# Fitting a minibinder to an excisionase

A tyrosine stands on a helix of this Pseudomonadota excisionase, its ring flanked by an aspartate on one side and a lysine and an arginine on the other. Here a helical minibinder of 92 residues is mutated against that site. Every structure and outcome below is computed, and none rests on a binding measurement.

Target sequence: MKTSKEAVMLKWVKLNRYYELSGDTQDAFYSKKRKGIWREGNQFRTAADGVTWVNLEAVNSWAEKSKHIA

Starting binder sequence: PSPEEILKERFERLERLVEENPEDMRRIAEILEDGGDDPDTLLNVFKKISKSPEIKKTVEEIEKILEENPELDPMEYVRRILKKLKEIKERQ

This is the structural model for those sequences.
């Protein structure tokens, strides 16, 4: 009943928190950006102070779609 | 000089500028503590937060070199800058 607000609140996390939650690494994240696999506005955004935030829902959606590609 | 040599020199210049501007660097270090060590994040934070025109100019030059030379990997230089920021923050 009360879960919808809490789920939305966990949508965006700072980059270091993203590493902790996901097990991803700085090299792997940077590689996905450089290759254009992840793009500004989709899986991550730059805040006004320059900090990168990662959209966990977008990451999960991307991972699910990759499983369906043969 | 090669783009690799220019990149190295620009990061060395950034390191020197960091030492010369310790007041700004405590704030930047605090922001980057949670923001991580991504090269783009570090450069963006410096550019947006620093009050030093020299730091902003140097960061912009680094960004241009990396944009024009995607094979160059700035990660080692970025880690050196982060180490320097930690040292400055700890000096008090």
């Amino acid at each position: 009943m009360k879960t919808s607000k809490e789920a939305v609140m966990l949508k965006w996390v700072k980059l270091n928190r993203y590493y902790e939650l996901s097990g991803d690494t700085q090299d792997a994240f940077y590689s996905k950006k450089r290759k254009g696999i992840w793009r500004e506005g989709n899986q991550f955004r730059t805040a006004a102070d320059g900090v990168t935030w990662v959209n966990l829902e977008a990451v999960n959606s991307w991972a699910e779609k990759s499983k369906h590609i043969a | 000089p090669s783009p690799e040599e220019i990149l190295k020199e620009r990061f060395e210049r950034l390191e020197r500028l960091v030492e010369e501007n310790p007041e700004d660097m405590r704030r930047i270090a605090e922001i980057l503590e949670d923001g991580g060590d991504d090269p783009d994040t570090l450069l963006n934070v410096f550019k947006k937060i620093s009050k030093s025109p020299e730091i902003k100019k140097t960061v912009e030059e680094i960004e241009k070199i990396l944009e024009e030379n995607p094979e160059l990997d700035p990660m080692e230089y970025v880690r050196r800058i982060l180490k320097k920021l930690k040292e400055i923050k700890e000096r008090q």

That tyrosine is the target's Tyr30, and the binder's Pro39, Pro74 and Met75 start out against it. Binder helix 3 also runs past the target's Asp49, Gly50 and Thr52, while the end of helix 2 meets target Lys14 and Asn16. All mutations are in the binder, and each mutant is made from and compared with the running best, initially the starting design.

1. With E33L, P39A and R79G, predicted binding is about the same. Binder position 33 hydrogen-bonds to target Asn16 through its backbone, which leucine does equally well, and Ala39 still meets target Tyr30. Gly79 gives up a salt bridge to target Asp27, while binder Gly35 gains a backbone bond to Asn16. The starting design stays.

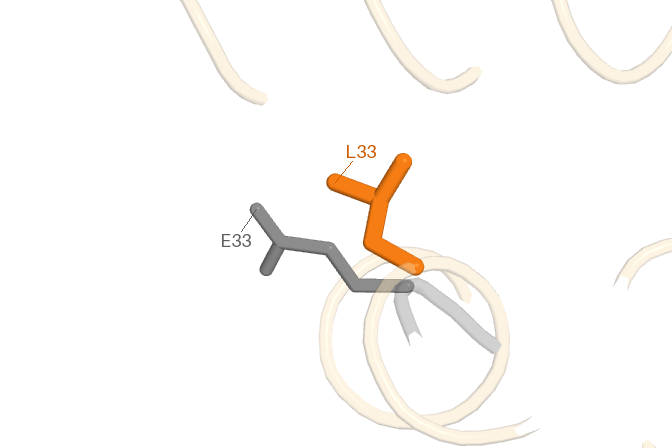
E33L, with no target residue near enough to draw; close-ups show old side chains in gray, new ones in orange and target residues in blue. Throughout, dashed lines are the polar contacts of just the one model drawn; a bond that most other predictions lack is treated as absent in the text.

2. G36L, N44H and E71F give a mutant predicted to bind more weakly. It has no reliable placement on the target. Binder Gly36 had grazed target Asn16, Asn44 had rested on target Gly50, and Glu71 had no lasting partner. Added bulk may crowd the interface, but no single mutation can be blamed.

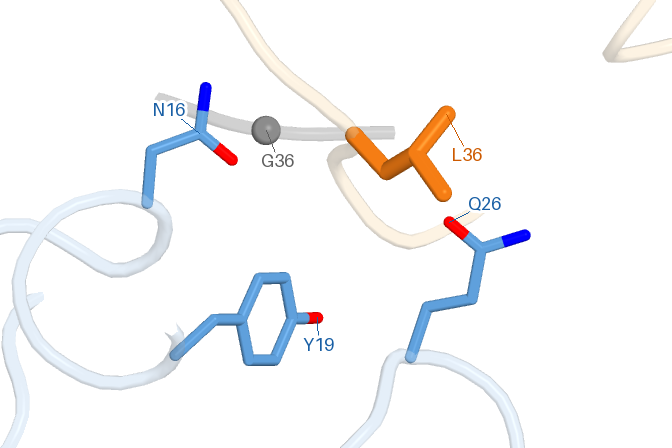
G36L, overlaid on the earlier design's pose, with target Asn16, Tyr19 and Gln26.

3. D38W is predicted to bind more weakly. The binder's Asp38 lay against target Leu15 and Phe29 and formed a salt bridge with target Lys33. Tryptophan might seem suited to those hydrophobic neighbors, but no dependable pose emerges, perhaps because it lacks both aspartate's charge and its compact shape.

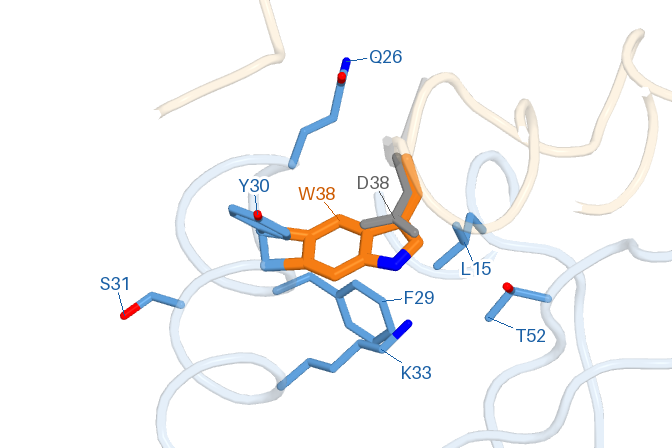
D38W with target Leu15, Gln26, Phe29, Tyr30, Ser31, Lys33 and Thr52.

4. R79E leaves predicted binding essentially unchanged, and is not kept. Reversing the charge removes the binder's salt bridge to target Asp27, and Glu79 finds no other steady partner. As mutant 1 hinted, this ion pair seems to contribute little.

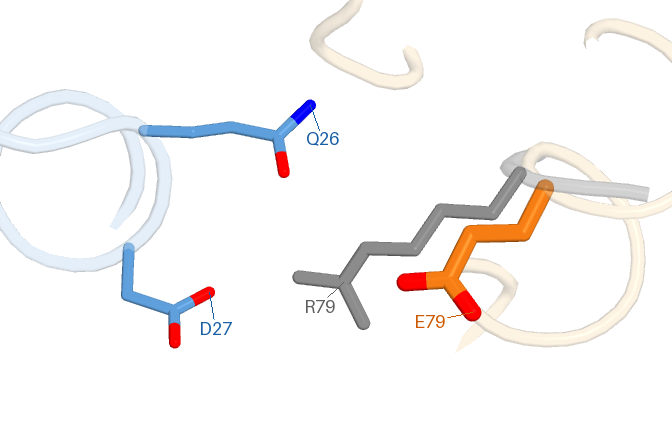
R79E with target Gln26 and Asp27.

5. The V45F mutant is predicted to bind more weakly. Binder Val45 sat on target Gly50, and with phenylalanine the complex becomes uncertain. Glycine offers only backbone to rest on, so a large ring may hold helix 3 too far away.

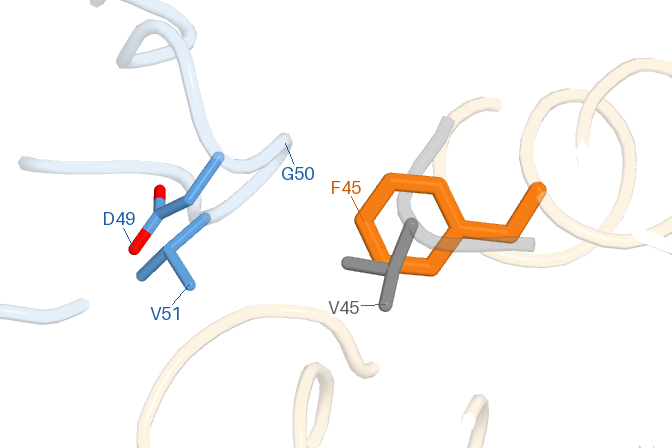
V45F with target Asp49, Gly50 and Val51.

6. M75F is predicted to bind much more tightly and becomes the running best. Phenylalanine touches the same target residues as methionine did: Gln26, Asp27 and Tyr30. Elsewhere, binder Ile31 reaches target Asp49 and binder Asn44 reaches target Thr46, while some polar links, including the Arg79 salt bridge, disappear. A rigid ring may sit better beside Tyr30 in this design, though the contacts alone don't explain so large a gain.

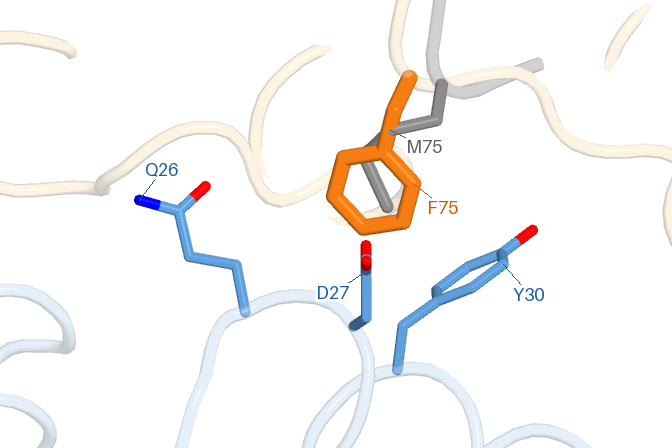
M75F with target Gln26, Asp27 and Tyr30.

7. T41D, K48N and L66I together make no real difference to predicted binding. Binder Asp41 preserves threonine's hydrogen bond to target Thr52 and adds one to its backbone, and Asn48 bonds to the backbone of target Ala48. However, Ile66 loses a backbone bond to target Arg34, and binder Asp37 loses one to target Gln26. Gains and losses may cancel, and the running best is unchanged.

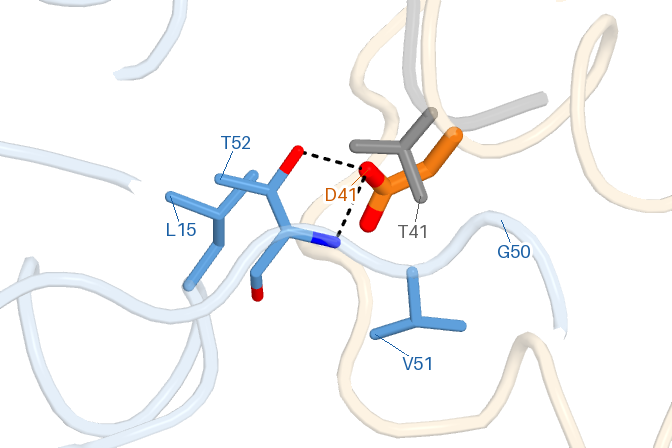
T41D with target Leu15, Gly50, Val51 and Thr52.

8. With D37Q and N44Q, the binder is predicted to bind much more weakly. Binder Asp37 had leaned on target Gln26 and bonded to it through the backbone, whereas Gln37 only brushes it. Gln44 gains a hydrogen bond to the backbone of target Gly50 but lets go of target Thr46. Both side chains are longer, and either may disturb a close fit.

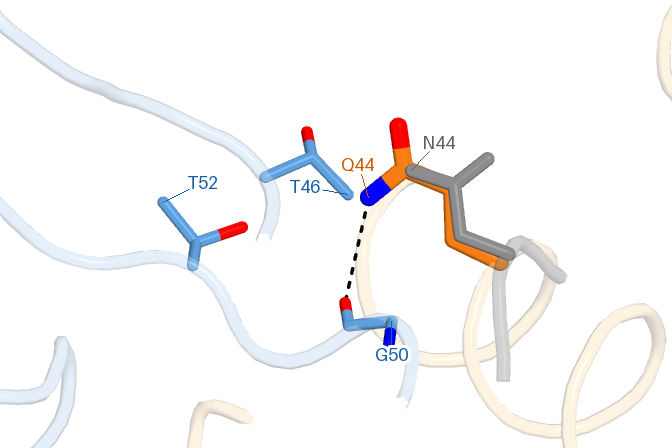
N44Q with target Thr46, Gly50 and Thr52.

9. The mutant carrying D40E and T41V is predicted to bind more weakly. Binder Glu40 keeps the salt bridge to target Lys33 and also reaches target Arg34 and Tyr30. Val41 has threonine's shape without its hydroxyl, so it touches target Thr52 but cannot hydrogen-bond to it. That is a plausible cost, although the two mutations are not tested apart.

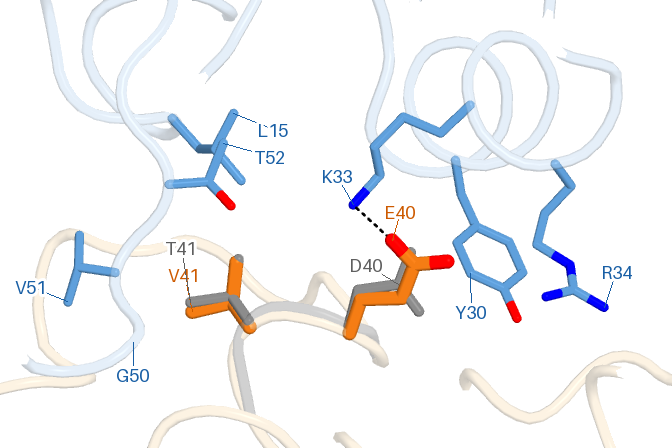
D40E and T41V with target Leu15, Tyr30, Lys33, Arg34, Gly50, Val51 and Thr52.

10. P39A alone is predicted to bind much more weakly. The binder's Pro39 lay against target Tyr30, and without it no trustworthy pose remains. Proline stacks well on aromatic rings and can steady the start of a helix. Yet mutant 1 tolerated alanine here, with Met75 and other mutations present, so the need for proline appears to depend on the surrounding sequence.

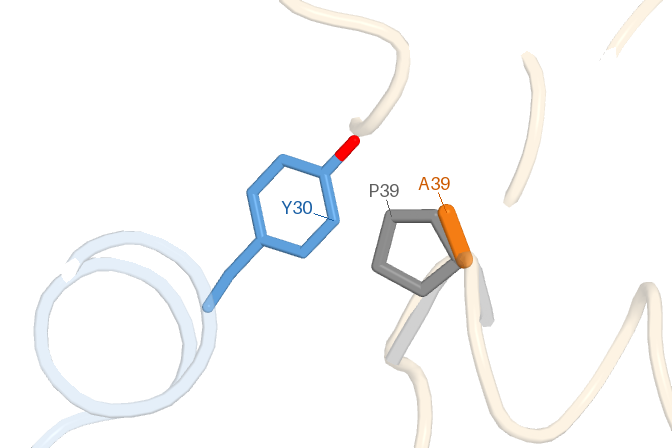
P39A, overlaid on the earlier design's pose, with target Tyr30.

11. Combining G35A, D38S and F75V yields a mutant predicted to bind much more weakly. Its position on the target is unresolved. Ala35 adds a methyl group where the binder skirted target Leu15 and Asn16, Ser38 cannot form the salt bridge to target Lys33, and Val75 offers less surface to target Tyr30. Any of these could contribute.

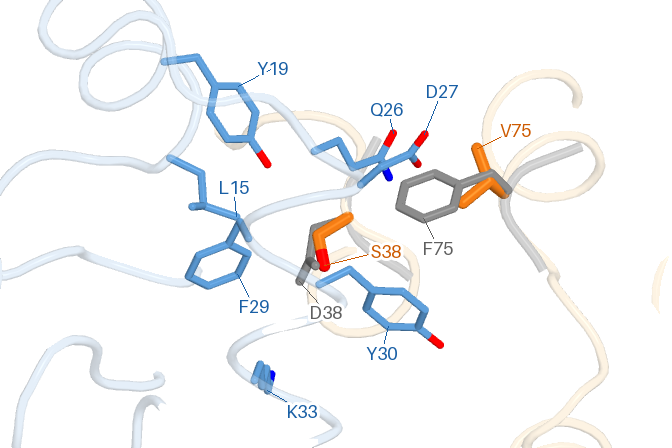
D38S and F75V with target Leu15, Tyr19, Gln26, Asp27, Phe29, Tyr30 and Lys33.

12. D34W is predicted to bind much more weakly. Binder Asp34 had touched target Lys14 and made a backbone-to-backbone hydrogen bond with target Asn16. Trp34 does neither, making only glancing contact, which suggests that its bulk keeps the main chains apart.

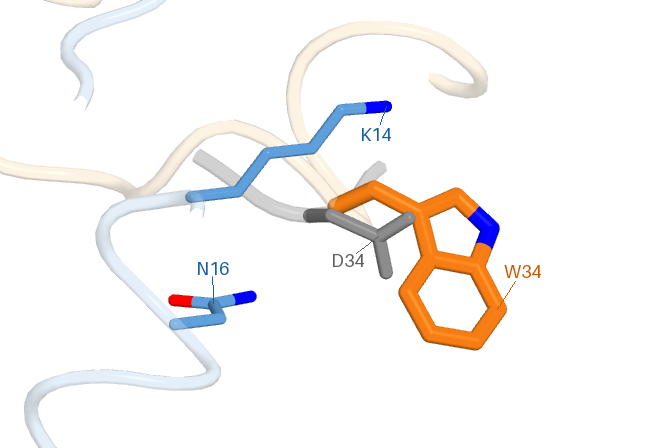
D34W with target Lys14 and Asn16.

13. With D34G and K48Y, the mutant is predicted to bind more tightly, and it takes over as the running best. Binder Gly34 bonds to the backbones of target Leu15 and Asn16, consistent with a small residue letting the chains approach. Tyr48 covers target Gly50 as well as Asp49, where lysine touched only Asp49. The credit could belong to either mutation or both.

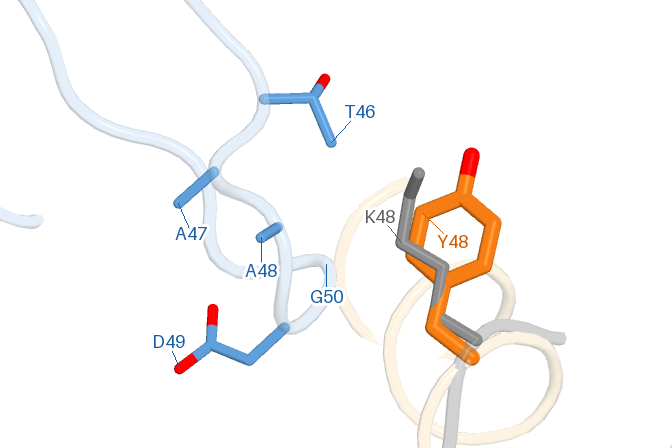
K48Y with target Thr46, Ala47, Ala48, Asp49 and Gly50.

14. D37T, I49Q and F75M produce a mutant predicted to bind more tightly, and all three are carried forward. Binder Asp37 had only slight contact with target Gln26 by this point; Thr37 hydrogen-bonds to it and, through its backbone, to target Tyr19. Binder Gly35 now pairs with the backbones of target Leu15 and Asn16. Gln49 stays against target Asp49, and Met75 keeps phenylalanine's partners. The new hydrogen bonds may explain the gain, and methionine's return does not show that it beats phenylalanine.

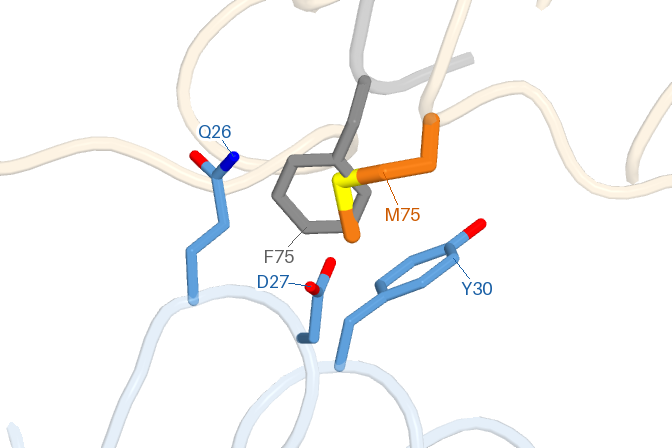
F75M with target Gln26, Asp27 and Tyr30.

15. The pair G36L and T37L is predicted to bind much more weakly. Binder Leu36 finds contacts with target Asn16, Tyr19 and Gln26, but Leu37 loses threonine's side-chain bond to Gln26 and the backbone bond to Tyr19. Binder Glu33 and Gly35 also lose their backbone bonds to the target. The leucines seem to gain surface at the expense of the loop's fit.

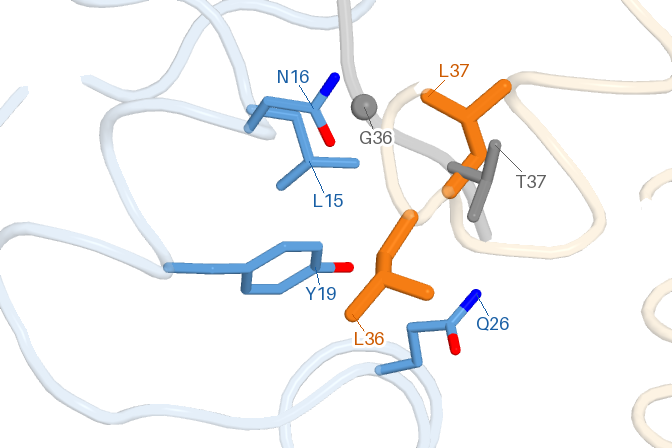
G36L and T37L with target Leu15, Asn16, Tyr19 and Gln26.

16. After V45A and D73S, the binder is predicted to bind much more weakly. Its Val45 had been nestled against target Gly50 and Val51, while alanine hardly reaches the surface. Ser73 gives up aspartate's salt bridge to target Arg34, and binder Leu72 loses its backbone bond to that arginine. Either side of the interface could account for the drop.

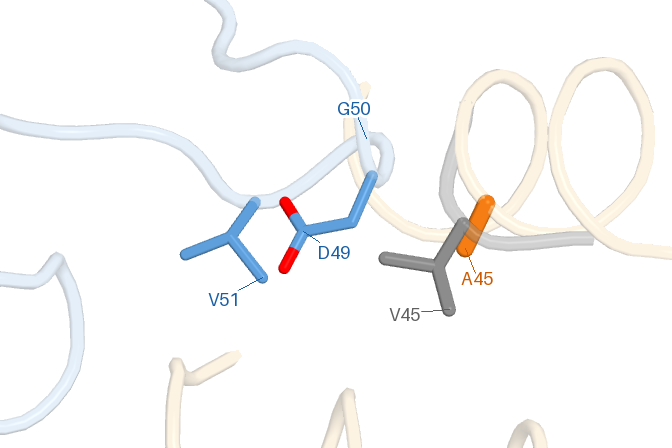
V45A with target Asp49, Gly50 and Val51.

The best design overall is mutant 14, which has a confidently modelled interface and is predicted to bind much more tightly than the start. Its net mutations are D34G, D37T, K48Y and I49Q.

Final binder sequence: PSPEEILKERFERLERLVEENPEDMRRIAEILEGGGTDPDTLLNVFKYQSKSPEIKKTVEEIEKILEENPELDPMEYVRRILKKLKEIKERQ

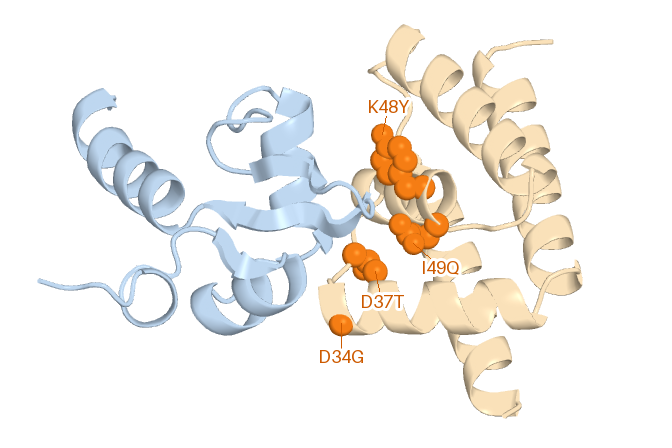
The final complex, with the target in pale blue, the binder in pale orange and side chains that differ from the start as orange spheres.

## What this target wants

The predictions favor surrounding target Tyr30 with the binder's prolines at 39 and 74 and a sizeable hydrophobic residue at 75, either phenylalanine or methionine. They favor acidic partners for the basic residues nearby: binder Asp38 and Asp40 for target Lys33, and probably Asp73 for target Arg34. The salt bridge from binder position 79 looks dispensable.

Near target Leu15 and Asn16, the favored binder brings its backbone close, with glycines at 34 to 36 and a short polar threonine at 37 for target Gln26. Along helix 3, it has a hydrogen-bonding side chain at 41 for target Thr52, asparagine at 44, a mid-sized valine at 45 and tyrosine at 48 over target Asp49 and Gly50. Several of these preferences come only from combined mutations and remain tentative.

The clearest thing to avoid is a large aromatic at binder position 34, 38 or 45, each of which is predicted to weaken binding on its own.